Nanobody recognition of the UPF0225 protein XC_4246

The target is XC_4246, a UPF0225 family protein from Xanthomonas campestris pv. campestris. Its site consists mostly of strands, which offer backbone hydrogen bonds alongside aromatic, aliphatic and charged side chains. All structures and binding outcomes described here are computed predictions, not measurements.

Target sequence: MSPSTPTDPCPCGRAAGYAQCCGQYHAGAAAPDAETLMRARYSAYVRRNVDYLLASWHPSTRPAELALDEGGRTTWLGLNVQRAIATGADTAEVVFLARYRIGGGSAVRMTEHSRFVREDGHWYYLDAR

Starting nanobody sequence: EVKLVESGGGLVQPGGSLRLSCAASGRTSSIYNYGWYRQTPGKQRDLVAGIILGILKHYGDSVKGRFTISRDNTKNTVYLQMNSLKPEDTAVYYCAAKASEDDDEPSETYWGQGTQVTVSS

A model of the two together, with the target as the first chain:
């Protein structure tokens, strides 16, 4: 059908397969900027990769434990990065819209203004405004 | 607007249990994160538990294994089941919710009035 279409498309919406997109960051590569980290974190939510979510969270704001909901009924409908803004040499903010549905319910639009910091060459999620 | 009302606080002996409720009203279909926080006099509010993006639960270190957050979408209500309560759990407990706003607006965090939990013999 579509040889150019990835067989396992990345959840973040970039035109690439997961392994060549967010999968490399889940496997240990450092995200080069805050937008890429945010996309990798969205993909981690879609794939229920709790370890990546915790590892990419800045220690000052990281929860002690993050557990998946055993119900597992969320359908992710998409991600739209609206803005990525450098606020300093090692700080950035990303504004994005994510959509999802729980069970057969109506779509929920989630808008976030997230802050990120870079320390020792690695970007971390700090918190949401 | 979203309005949150906590209930279920009270006095309990060490080792006991309480269940807090947070009833949400208003634009509840726009809520995507819920949380419970607690505060003792003179200190900042501490995260107790949260439901992130509708599915992921997280807990603070001091309550891990003893407290459980849950949600009933049909009643727009979030619960905090608190077991094996200790005197250190004494605090005012606040419900919080993050809700999406229209279009390009950042999400807003809404807080309830708080409910007192006291653990003493």
């Amino acid at each position: 059908m579509s040889p150019s279409t990835p067989t396992d498309p990345c959840p973040c919406g970039r035109a690439a397969g997961y392994a060549q997109c967010c999968g490399q960051y889940h496997a240990g590569a450092a995200a080069p900027d805050a937008e890429t980290l945010m996309r990798a974190r969205y993909s981690a939510y879609v794939r229920r990769n709790v370890d990546y979510l915790l590892a990419s969270w800045h220690p000052s704001t990281r929860p002690a434990e993050l557990a998946l909901d055993e119900g597992g009924r969320t359908t992710w409908l998409g991600l739209n990065v609206q803005r990525a803004i450098a606020t300093g040499a090692d700080t950035a903010e990303v504004v994005f819209l994510a959509r999802y549905r729980i069970g057969g319910g109506s779509a929920v639009r989630m808008t976030e203004h997230s802050r990120f910091v870079r320390e020792d060459g690695h970007w971390y999620y700090l918190d949401a405004r | 607007e979203v309005k949150l009302v906590e209930s279920g606080g009270g006095l309990v002996q060490p080792g006991g249990s309480l269940r807090l409720s947070c009833a949400a009203s208003g634009r509840t279909s726009s809520i995507y994160n819920y949380g419970w926080y607690r505060q003792t006099p003179g200190k900042q509010r501490d995260l107790v538990a949260g439901i992130i993006l509708g599915i992921l639960k997280h807990y603070g270190d001091s309550v891990k294994g003893r407290f459980t957050i849950s949600r009933d979408n049909t009643k727009n209500t979030v619960y905090l089941q608190m077991n094996s309560l200790k005197p250190e759990d004494t605090a005012v407990y606040y419900c919080a919710a993050k809700a999406s706003e229209d279009d390009d607006e950042p999400s807003e965090t809404y807080w309830g009035q708080g409910t007192q939990v006291t653990v003493s013999s």

Numbering is sequential along each chain and follows no antibody scheme. At the start, the nanobody's CDR2 lies along target residues 63 to 69 and against Y45 and W76, while CDR1 and CDR3 meet target residues 109 to 112. Each mutant carries replacements in the nanobody and is built from, and compared with, the best design so far.

The first mutant is L53I+I55L, in CDR2. L53 rests against target Y45, W76 and M110, while I55 touches T74 and W76 and pairs its backbone with D69. The combination is computed to be favorable and is kept. I53 trades its packing for a backbone hydrogen bond to target Y100, and L55 adds Y100 to the existing contacts. The loop may sit better around that ring, though neither replacement can be credited alone.

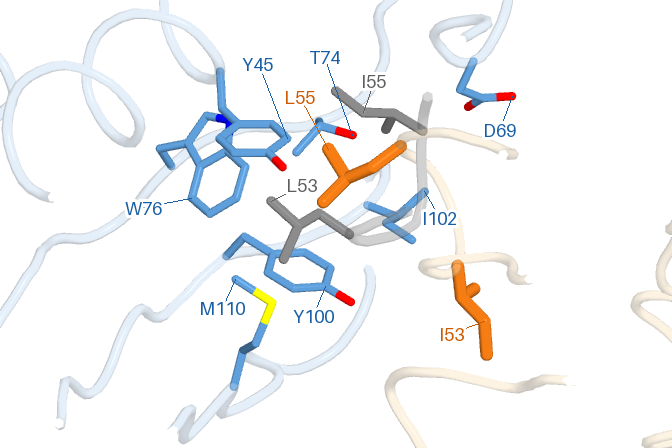
L53I+I55L near target Y45, W76 and Y100, with old side chains gray, new ones orange and target residues blue. Throughout, dashed lines are the polar contacts of just the one model drawn; the description keeps to bonds found in a majority of the models.

Y32M+H58W+D103Y alters all three loops. Y32 contacts target M110 and hydrogen bonds to E112 and the T111 backbone, H58 touches P63, and D103 grazes R109. This mutant ranks lower and is dropped. M32 reaches only target V108, W58 stays on P63, and Y103 finds Q82, V95 and T111. Methionine cannot reproduce the tyrosine's hydrogen bonds, one plausible cost among the three changes.

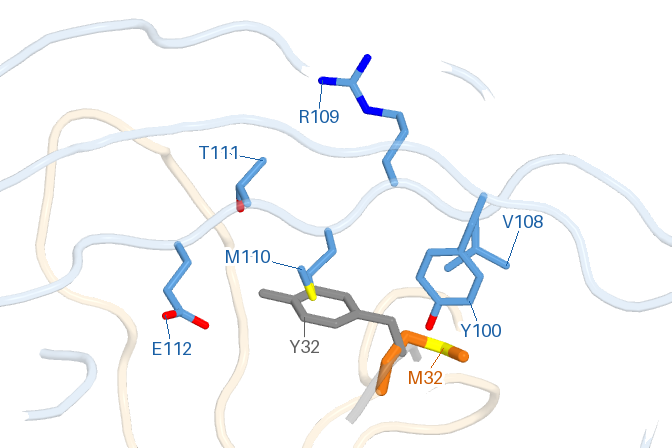
Y32M with target V108, M110, T111 and E112.

In I53F+L55I, the outgoing I53 bonds through its backbone to target Y100, and L55 lies against T74, W76 and Y100. Predicted affinity is essentially unchanged, and the pair is not adopted. F53 spreads over target Y45, W76, Y100 and M110, while I55 loses Y100. More hydrophobic contact does not automatically make a better design.

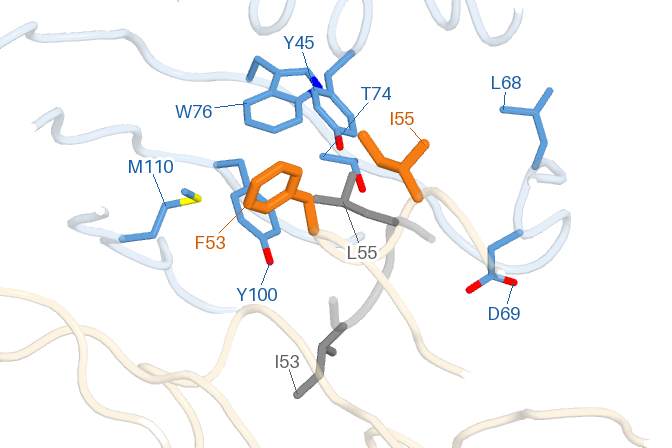
I53F+L55I among target Y45, W76, Y100 and M110.

K57T replaces a CDR2 lysine whose backbone pairs with target A67. Predicted affinity is far higher, and T57 is carried forward. The A67 bond persists, while nanobody Y59 gains a backbone pairing with target E65, and S100 gains hydrogen bonds to R109 and T111. The local contacts do not explain so large a gain. A short, neutral side chain may suit this paired strand better than a long, positive one.

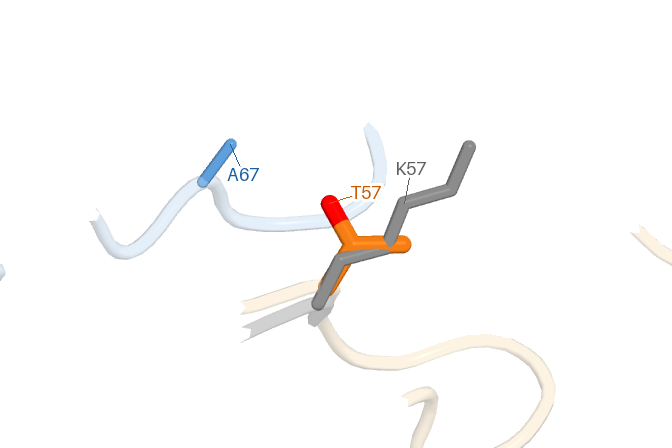
K57T beside target A67.

H58Y+E101D changes a histidine lying on target P63 and L66, and a CDR3 glutamate whose backbone bonds to R109. The mutant ranks slightly higher and becomes the best design so far. Y58 touches only P63, and D101 keeps the same bond, so the contacts offer no clear reason for the small gain.

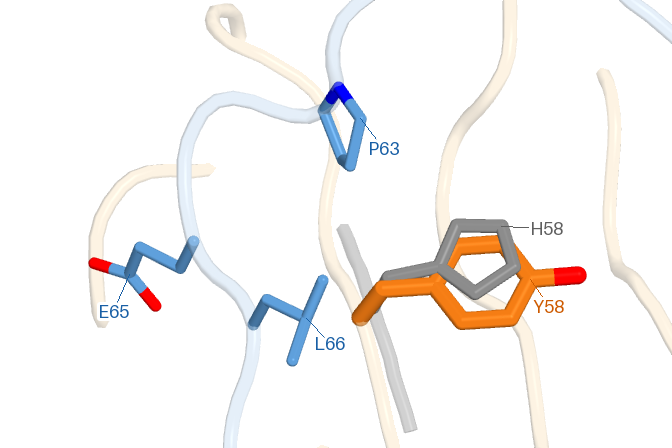
H58Y with target P63, E65 and L66.

Next comes I52F+I53L. I52 only brushes target Y45, Y100 and M110, and I53 makes its backbone bond to Y100. The pair is predicted to destabilize the complex severely and is discarded. The nanobody cannot be placed reliably, so no new contacts can be described. A phenyl ring may be too bulky for position 52, but that is conjecture.

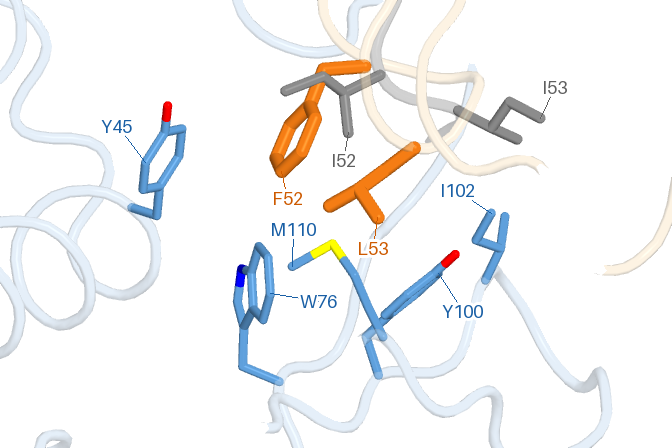
I52F+I53L with target Y45, W76, Y100 and M110.

K98Y+S107D acts on CDR3, where K98 forms a salt bridge with target E112 and S107 pairs its backbone with T111. It underperforms by a wide margin in silico and is set aside. Y98 scarcely reaches target A128 and R129. D107 bonds to the T111 and E112 backbones but loses the backbone pairing, and nanobody Y32 lets go of E112. Removing a positive charge and adding a negative one near that glutamate may unsettle the whole polar network.

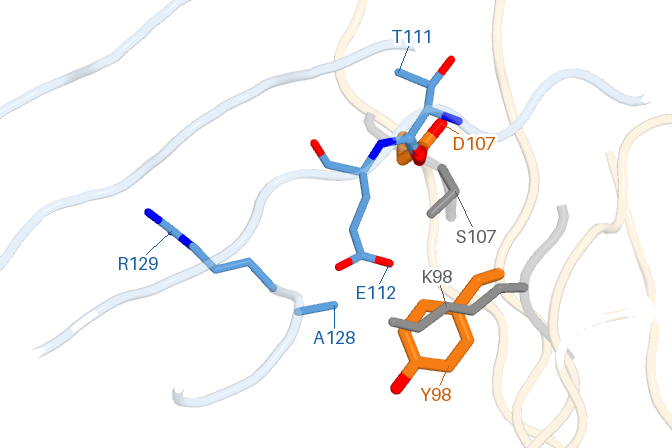
K98Y+S107D with target T111, E112, A128 and R129.

I53V+T57S trims two residues that bond through their backbones, to target Y100 and A67 respectively. The ranking hardly moves, and I53 and T57 stay. Both bonds survive, consistent with either short hydroxyl side chain serving at position 57. The salt bridge from nanobody K98 to target E112 disappears without evident penalty, so its loss alone probably does not explain the previous mutant.

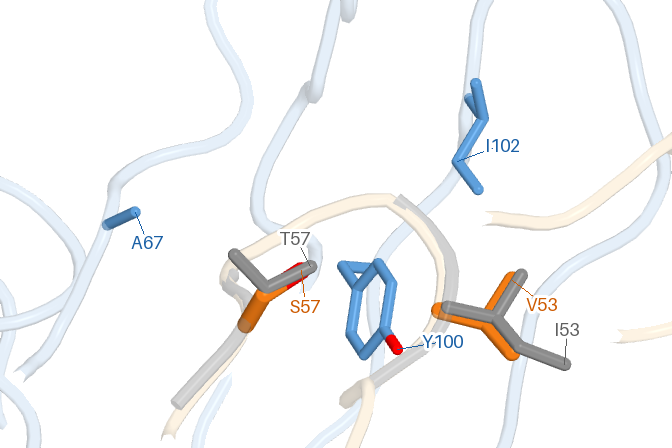
I53V+T57S with target A67, Y100 and I102.

L55V shortens the leucine that contacts target T74, W76 and Y100. The replacement is computed to be neutral and is not retained. V55 exchanges T74 for Y45 and preserves the backbone pairing with D69, which suggests that this aromatic patch accepts more than one aliphatic shape.

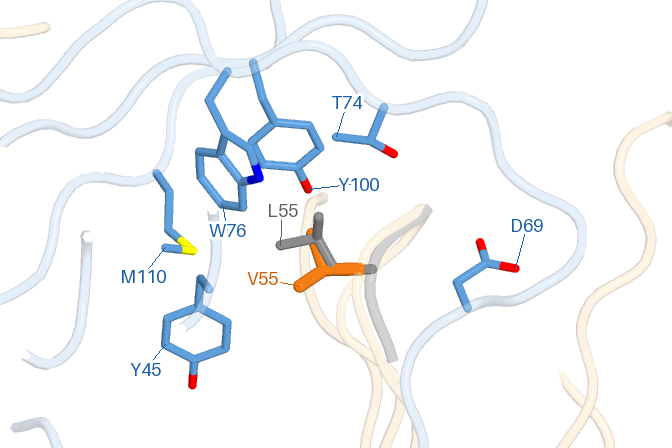
L55V among target Y45, T74, W76 and Y100.

S100I+D103L replaces two polar CDR3 residues. S100 hydrogen bonds to target R109 and T111, while D103 forms a salt bridge with R109, touches L97 and bonds through its backbone to Q82. The result is computed to be unfavorable, and the mutant is dropped. I100 still touches R109 and T111 but without hydrogen bonds, and L103 has no lasting partner. Neighboring backbone bonds also vanish, so the polar side chains probably help hold the loop against the target.

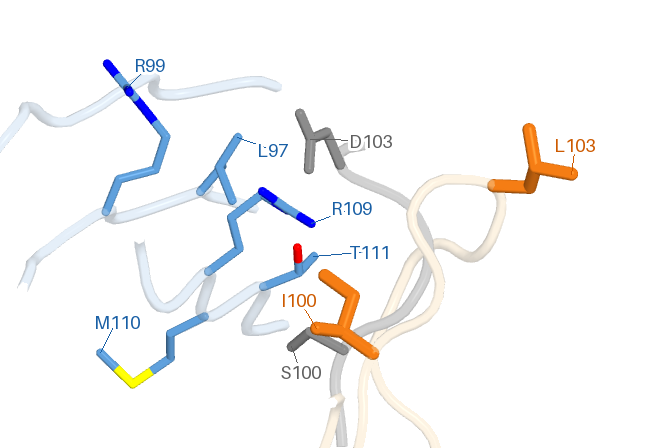
S100I+D103L with target L97, R99, R109 and T111.

Y58F+D103E removes the hydroxyl from the ring on target P63 and lengthens the acid paired with R109. It ranks about level, leaving the best design so far in place. F58 still covers P63 and E103 keeps the salt bridge, suggesting that the ring and the charge matter more than their exact form.

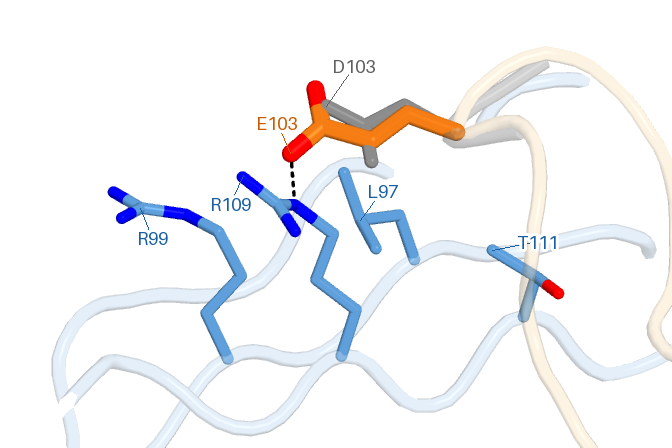
D103E with target L97, R99, R109 and T111.

Y32T+S100Y exchanges the tyrosine that contacts target M110 and bonds to E112, and the serine that bonds to R109 and T111. Predicted affinity is far lower, and neither replacement is kept. T32 retains only M110, and the new tyrosine lies on R109 and T111 without hydrogen bonding. Threonine is probably too short to reach E112, and tyrosine too long to put its hydroxyl where serine did, though their shares of the loss are unknown.

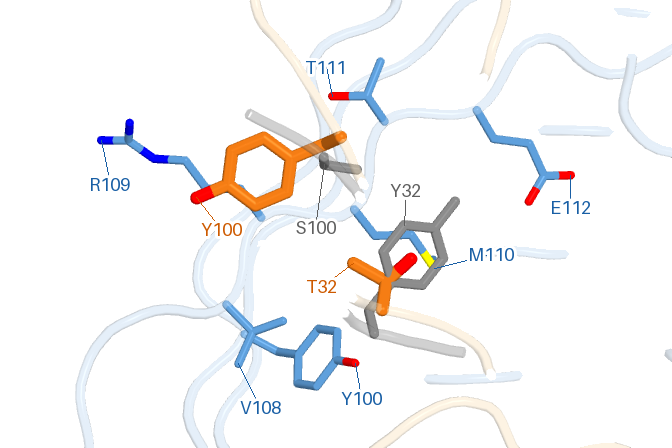
Y32T+S100Y with target R109, M110, T111 and E112.

In I53L+L55V+D102S, the outgoing I53 bonds to target Y100, L55 touches T74, W76 and Y100, and D102 only skims R109 and T111. The trio is predicted to stabilize the complex and is adopted. L53 keeps the backbone bond, V55 settles against Y45, W76 and Y100, and S102 remains peripheral. Since L55V alone is neutral, the gain presumably involves the other replacements or the combination, but the contacts do not show how.

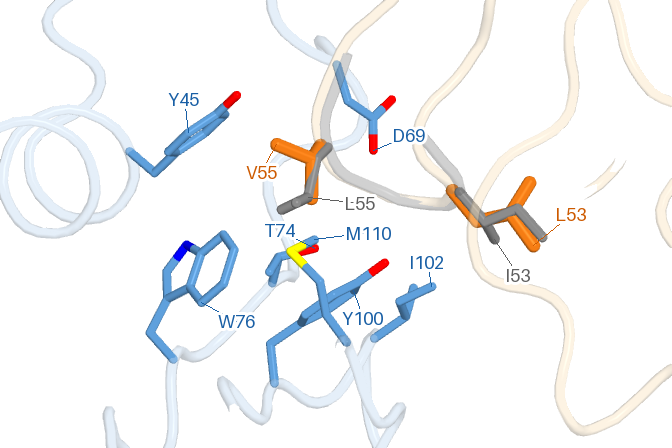
I53L+L55V among target Y45, T74, W76 and Y100.

E105H replaces a CDR3 glutamate that bonds to target T111 through its backbone. The mutant performs much the same in silico, and E105 remains. H105 makes the same bond, so the side chain probably contributes little.

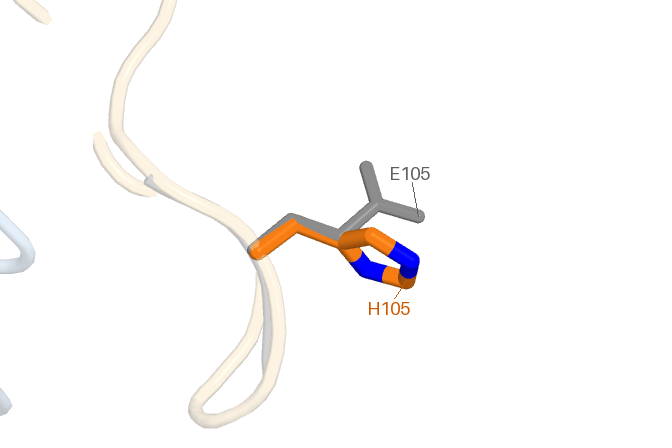
E105H, with no target residue near enough to be drawn.

The best design overall is the one produced by I53L+L55V+D102S. With position 53 back to leucine, it differs from the start by I55V+K57T+H58Y+E101D+D102S. It ranks far higher than the start, and its interface is predicted with confidence.

Final nanobody sequence: EVKLVESGGGLVQPGGSLRLSCAASGRTSSIYNYGWYRQTPGKQRDLVAGIILGVLTYYGDSVKGRFTISRDNTKNTVYLQMNSLKPEDTAVYYCAAKASDSDDEPSETYWGQGTQVTVSS

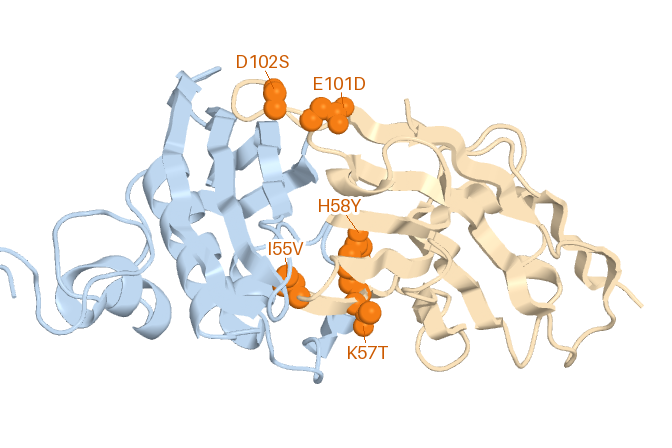
The final complex, with the target pale blue, the nanobody pale orange and side chains that differ from the start as orange spheres.

The predictions favor a binder that pairs its backbone with two stretches of this target, A64 to D69 through CDR2 and the strand around T111 through CDR3. In CDR2 they favor aliphatic side chains at 55 and 56 against the hydrophobic patch around target Y45, an aromatic ring at 58 over P63, and above all a short, neutral residue such as threonine in place of lysine at 57. On the polar side they favor tyrosine at 32 and lysine at 98 near target E112, serines at 100 and 107 beside T111, and an acid at 103 facing R99 and R109. Binder positions 53 and 55 tolerate several hydrophobic shapes, and 105 accepts glutamate or histidine. The changes to avoid, each seen only in combination, are an aromatic ring at 52, loss of the tyrosine at 32, bulky residues at 100, hydrophobic ones at 103, and tyrosine at 98 together with an acid at 107.